The target is the HTH-type transcriptional regulator SarZ from Bacillaceae.

Target sequence: MDVEFFNECWTDLYYFLHYKHEEKLTHQNVRCMQAVKKKTKASVADLAKVLGVTHHSASEHVKRLMEKGYLQKERSPIDKRTVYVKLTETGEEVLKRNSELDDQKLKIVLDHLSEEEQLSAMAVFKKLREEARNVYGR

Starting minibinder: DTSPSTMQSLMDLMSLVLFWVQLFGGSNPPALRLLDSMDKSIEEDDVTEEQVEAMRDEFREIIRSS

In silico complex, binder last:
Amino acid sequence: MDVEFFNECWTDLYYFLHYKHEEKLTHQNVRCMQAVKKKTKASVADLAKVLGVTHHSASEHVKRLMEKGYLQKERSPIDKRTVYVKLTETGEEVLKRNSELDDQKLKIVLDHLSEEEQLSAMAVFKKLREEARNVYGR
Amino acid sequence: DTSPSTMQSLMDLMSLVLFWVQLFGGSNPPALRLLDSMDKSIEEDDVTEEQVEAMRDEFREIIRSS
Repeated sequence: MDVEFFNECWTDLYYFLHYKHEEKLTHQNVRCMQAVKKKTKASVADLAKVLGVTHHSASEHVKRLMEKGYLQKERSPIDKRTVYVKLTETGEEVLKRNSELDDQKLKIVLDHLSEEEQLSAMAVFKKLREEARNVYGR
Repeated sequence: DTSPSTMQSLMDLMSLVLFWVQLFGGSNPPALRLLDSMDKSIEEDDVTEEQVEAMRDEFREIIRSS
């Protein structure tokens, strides 16, 4: 298995099929939004741990993303002193454009494959995702 | 001051590097340093097309050596 060629194909797919980036975002901004989406009821402390930064730095990222309208804070109904961070509807859309393949571009490319090839590709990607999660997942 | 097309190229490259790092465990110090450098250029709005191409070449070398 030529892993280097596989990696090149993989990065080429992202290069050709990503959304047009319309927002000026740093990689730390994107990582912060991803962590918020992935963790139910994320605190600033949780985000600092995931991002590998100080609590102050994580708080600054959250503040900047709130100013952009991508994040919001929500108080715990159980403990009003507890504040969680969540994506706004706009934040969800922005994160999608900055981390996922463009569904319309992907559909067009997949439509050039035979039905059998489409099913095979989906099965292989599904299996790769499962194995990656088994080996490196939390 | 960075032209819109040059900033677009940098944003595309940053997203590509981040996508790659996240697929392969996110523990590649040269790639993480490259991401931090791109963040600085984005925040300062100070990058040339030549610099973006140098970053692209650096990323290709990171892939080949990892």

All structures and binding effects described here are computed, and none is measured.

## Design 1: L18D, L23N, F24V, L35V

In the starting binder, L18 rests against target H27, V30 and R31, L23 against target W10, F24 against target N7, and L35 against target H27. Replacing all four is predicted to impair binding severely, so the starting design remains the current lead. No reliable bound structure emerges. Shrinking these hydrophobic side chains or making them polar probably removes too much packing.

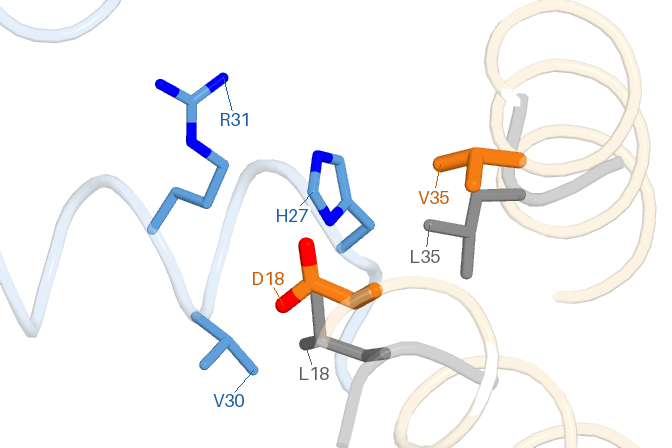
L18D and L35V near target H27, V30 and R31, with old side chains gray, new ones orange and target residues blue. Throughout, dashed lines are the polar contacts of just the one model drawn; the description keeps to bonds found in a majority of the models.

## Design 2: M11L, L16T, S37R, K40R

On the binder's first helix, M11 contacts target K24 and L25, and L16 contacts target T11 and Y14. S37 and K40 have no lasting partners. The set is expected to enhance affinity and becomes the current lead. L11 now meets target H21 and K24, T16 meets target Y14 and Y15, and neither arginine engages. A better fit along the helix is plausible, although no substitution is tested alone.

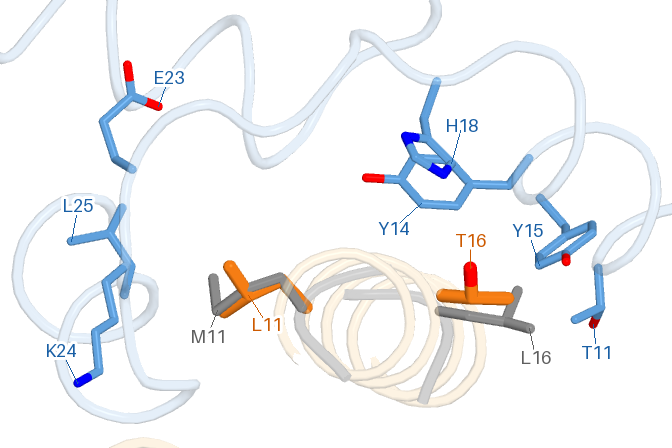
M11L and L16T with target T11, Y14, Y15, K24 and L25.

## Design 3: G26E, R56W

Binder G26 lies in a loop without steady target contact, while R56, on the third helix, grazes target Y15. This design is more likely to bind, by the model, and both substitutions are kept. W56 packs against Y15, where its broad aromatic ring may provide a better surface than flexible arginine. E26 has no steady partner here. Elsewhere, binder Q8 gains target K20, and target T11 trades binder F59 for F19.

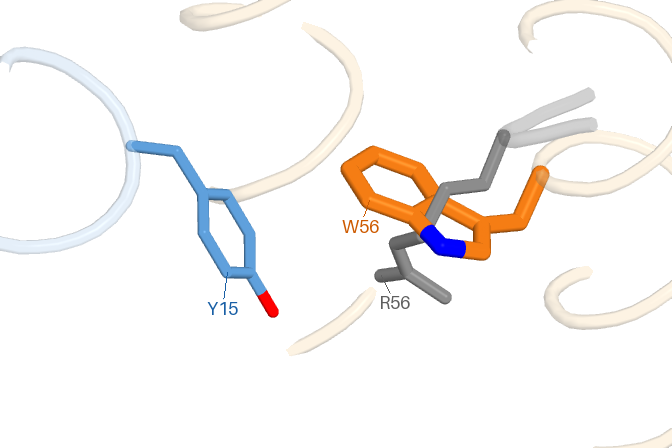
R56W beside target Y15.

## Design 4: L18F, S66A

Binder L18 sits against target H27, V30 and R31, and the terminal S66 has no regular contact. The pair is predicted to impair binding and is dropped. F18 retains those partners and adds target Q34, while binder F24 and F59 reach target W10 and T11. The ring may fit less comfortably than leucine, but the added contacts do not explain the decline.

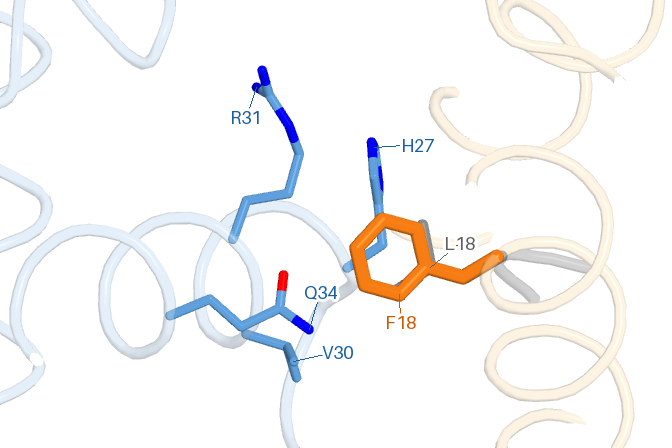
L18F among target H27, V30, R31 and Q34.

## Design 5: V17T, S65N

Neither V17, on the binder's first helix, nor S65, on its third, consistently touches the target. The model predicts improved binding, making this the current lead. T17 and N65 also stay clear of the target, so contacts offer no explanation.

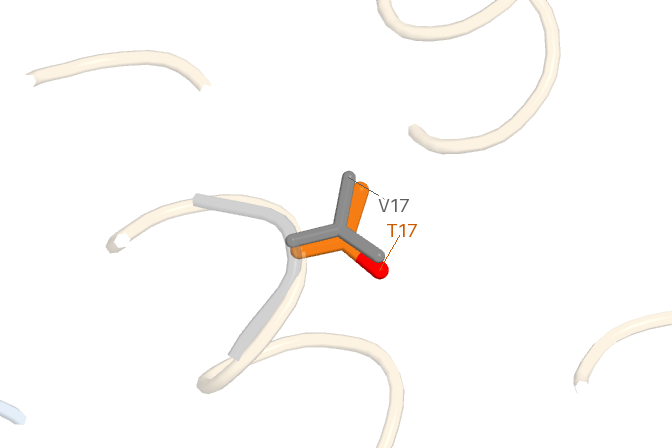
V17T, with no target residue close enough to be drawn.

## Design 6: F24H, I63K

Binder F24 leans on target N7, whereas I63 has no stable target partner. Affinity is expected to rise, and both substitutions carry forward. H24 only brushes N7, and K63 remains unengaged. Close packing at position 24 thus seems dispensable, though the source of the gain is unclear.

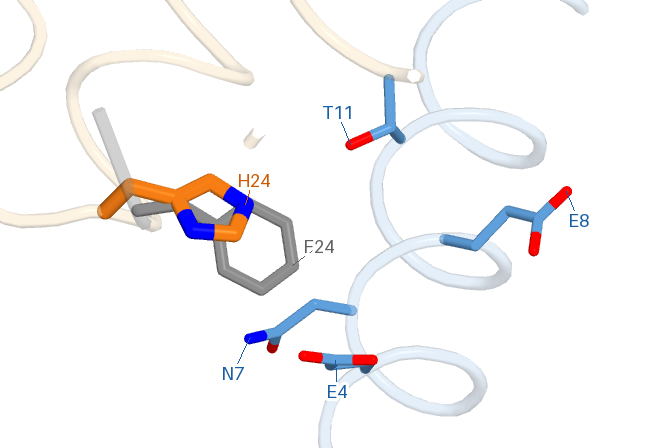
F24H near target E4, N7, E8 and T11.

## Design 7: L35E, D36Y

On the binder's second helix, L35 packs against target H27 and D36 skims it. This variant is far less likely to bind, by the model, and is discarded. Its placement on the target is uncertain. Glutamate may be a poor nonpolar support for the H27 ring, or tyrosine may crowd it.

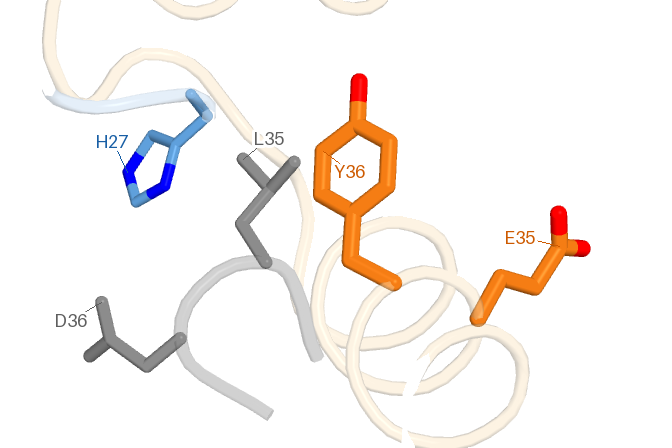
L35E and D36Y overlaid on the lead's pose, beside target H27.

## Design 8: M14Q, Q22K, E26Q, D45W

Binder M14 contacts target T26 and H27, and Q22 hydrogen-bonds to target Q34. In the current lead, the binder's loop residues E26 and D45 form salt bridges with target R31 and K24, respectively. The substitutions are expected to reduce affinity sharply, and the lead stands. No dependable complex is modelled, perhaps because both acidic partners disappear as a hydrophobic contact turns polar.

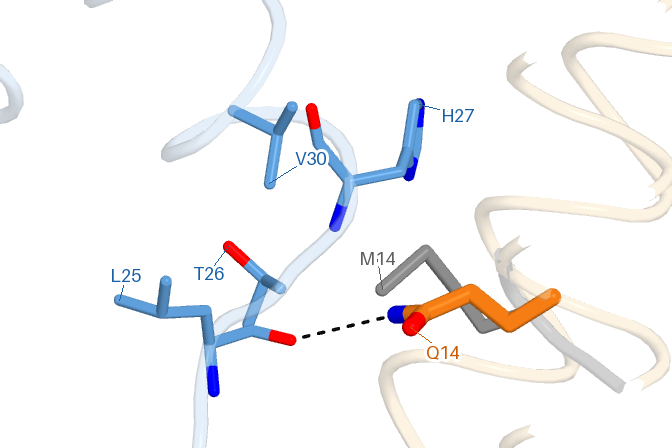
M14Q near target L25, T26, H27 and V30.

## Design 9: L11I, I42L

Binder L11 touches target H21 and K24, while I42 lies along target K24, L25 and T26. Swapping these isomers is predicted to impair binding greatly, so neither is kept. I11 retains only H21 and L42 only K24. Binder D12 also loses target H18, and S15 loses its hydrogen bond to target Y14 and its packing on H21. Branching appears to matter against this target loop, even when size is unchanged.

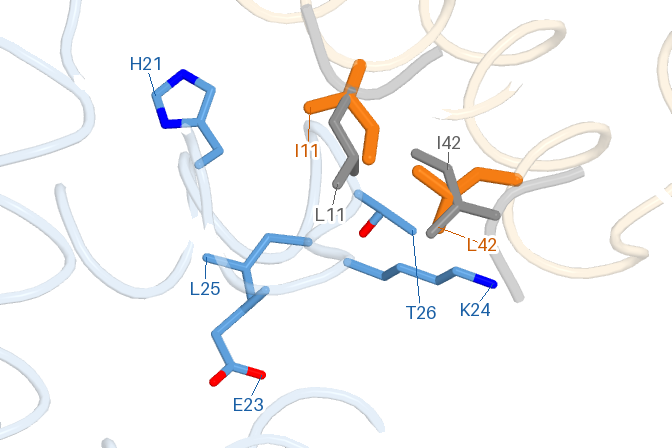
I42L and L11I along target H21, K24, L25 and T26.

## Design 10: E26D, D39F, I42L, D45E

Binder D39 packs against target T26 and H27, hydrogen-bonding to H27 and to the backbone of H27 and Q28. Binder I42 covers target K24 to T26, and E26 and D45 pair with target R31 and K24. Predicted affinity falls steeply, leaving the lead unchanged. The model finds no convincing binding mode. Phenylalanine cannot supply aspartate's hydrogen bonds, a likely cost, although I42L and the altered reach of both acids may contribute.

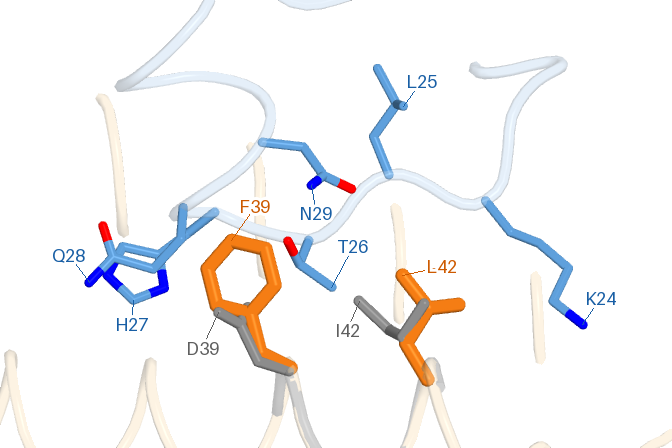
D39F and I42L overlaid on the lead's pose, near target K24 to N29.

## Design 11: E26K, I42D

Binder E26 pairs with target R31, and I42 rests on target K24, L25 and T26. By the model, the variant is much less likely to bind, and it is set aside. It has no well-defined docking position. Lysine could repel R31, while aspartate would replace a nonpolar surface with a charge that is costly to bury.

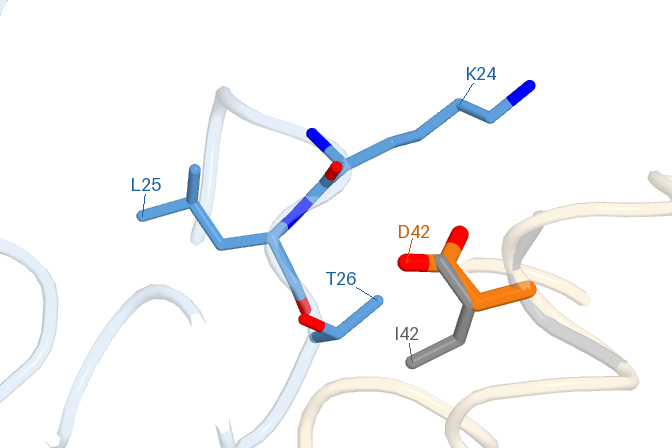
I42D overlaid on the lead's pose, beside target K24, L25 and T26.

## Design 12: Q8H, F19E

Binder Q8 touches target K20, and F19 nestles among target W10, T11 and Y14. A large loss of affinity is expected, so the lead is retained. H8 keeps K20. E19 hydrogen-bonds to W10 and still meets Y14, but loses its packing on W10 and T11, and the salt bridge from binder E26 to target R31 disappears. The new hydrogen bond probably cannot repay the lost aromatic packing.

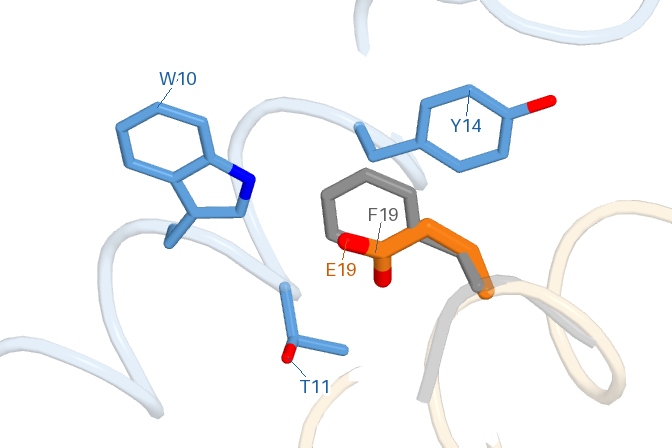
F19E among target W10, T11 and Y14.

## Design 13: M14L, L18D, F19H, D39W

Binder M14, L18 and D39 surround target H27, with D39 supplying hydrogen bonds, while F19 contacts target W10, T11 and Y14. Changing all four is predicted to impair binding drastically, and none is adopted. The bound arrangement is unresolved. Hydrophobic packing and the D39 hydrogen bonds are probably disrupted together, so their separate costs remain unknown.

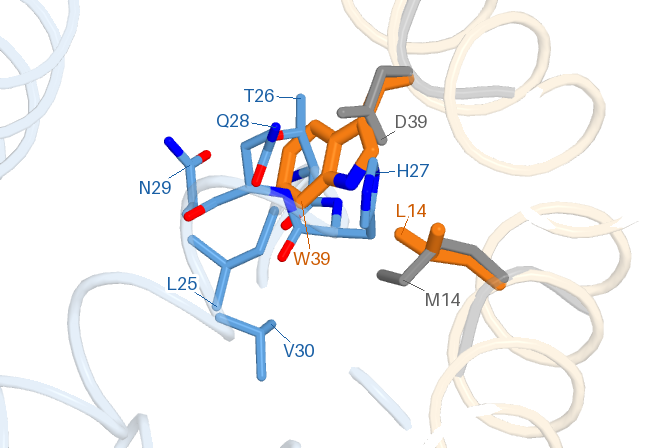
D39W and M14L overlaid on the lead's pose, near target L25 to V30.

## Design 14: S15P, F19M

Binder S15 both packs against and hydrogen-bonds to target Y14 and H21, and F19 contacts target W10, T11 and Y14. The pair is expected to reduce affinity substantially and is not kept. P15 preserves the packing without the hydrogen bonds, M19 reaches only Y14, and binder E26 loses target R31. Proline lacks serine's hydroxyl and may distort the helix, while methionine seems unable to cover the ring's footprint.

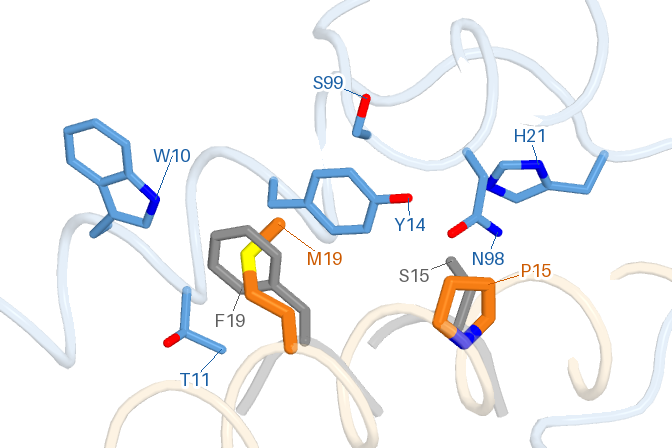
S15P and F19M near target W10, T11, Y14 and H21.

## Design 15: L35I, E43M

Binder L35 supports target H27, while E43 touches target T26 and forms a salt bridge with target R64. Binding becomes far less likely, by the model, and the lead holds. No trustworthy pose is obtained. Methionine cannot pair with arginine's charge, and isoleucine's different branching may also unsettle the contact with H27.

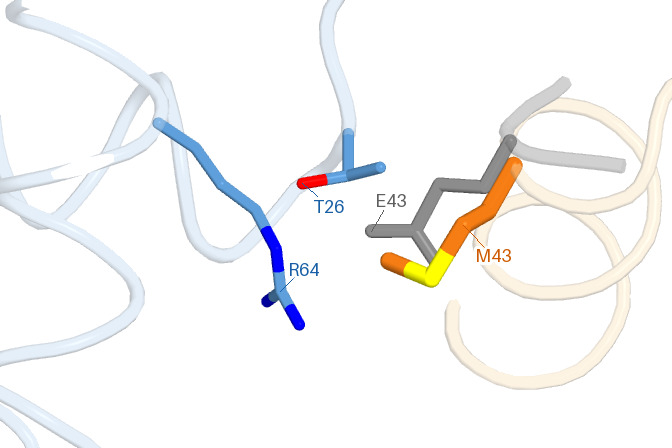
E43M beside target T26 and R64.

## Design 16: L11M, L18F, Q22E, L23I

Binder L11 contacts target H21 and K24, L18 contacts target H27, V30 and R31, Q22 hydrogen-bonds to target Q34, and L23 meets target W10. The combination is predicted to impair binding heavily and is dropped. M11 trades K24 for L25, F18 adds Q34, and I23 adds target N7 and T11. However, E22 has no steady partner, binder S15 loses its hydrogen bond to target Y14, and binder E26 loses target R31. These polar losses may outweigh the extra packing.

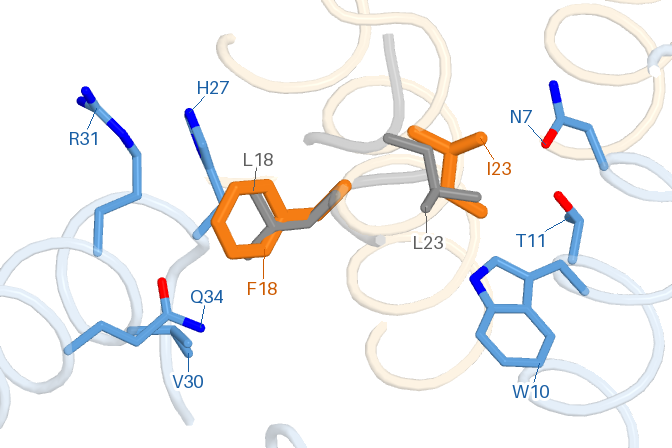
L18F and L23I near target N7, W10, T11, H27, V30, R31 and Q34.

## The resulting binder

Design 6 is the best overall, with a confidently modelled interface and far better predicted binding than the start. It carries M11L, L16T, V17T, F24H, G26E, S37R, K40R, R56W, I63K and S65N.

Final sequence: DTSPSTMQSLLDLMSTTLFWVQLHGESNPPALRLLDRMDRSIEEDDVTEEQVEAMWDEFREIKRNS

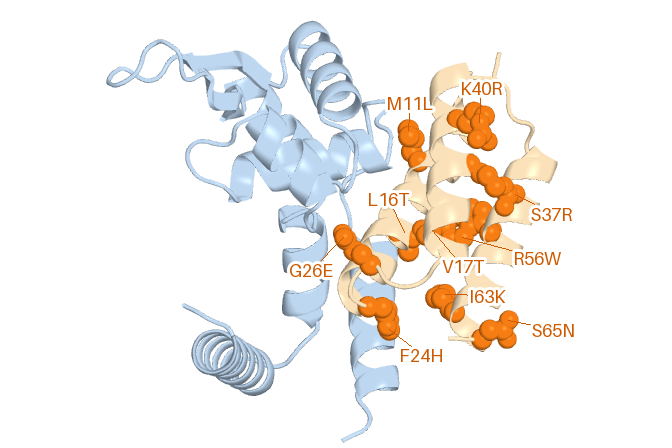
The final complex, with the target pale blue, the binder pale orange and side chains that differ from the start as orange spheres.

## What the predictions favor

Because substitutions come in groups, preferences at single positions are inferences. The target's W10, T11, Y14 and Y15 surface favors aromatic and aliphatic packing from binder F19, W20, L23 and W56, with T16 alongside. The region around target H27 suits the nonpolar binder residues M14, L18 and L35, and the loop from target H21 to T26 favors leucine at binder position 11 and isoleucine at 42.

Polar groups complete the modelled interface. Binder S15 offers a small hydroxyl-bearing side chain to target Y14 and H21, Q22 an amide to target Q34, and D39 a carboxylate to the backbone of target H27 and Q28. Acidic binder residues at 26, 43 and 45 complement target R31, R64 and K24.

The predictions argue against charges at binder positions 18, 19, 35 and 42, aromatic rings at 18 and 39, proline at 15, and removal of the salt bridges. Even isomer swaps deserve caution, and additional contacts alone do not ensure better predicted binding.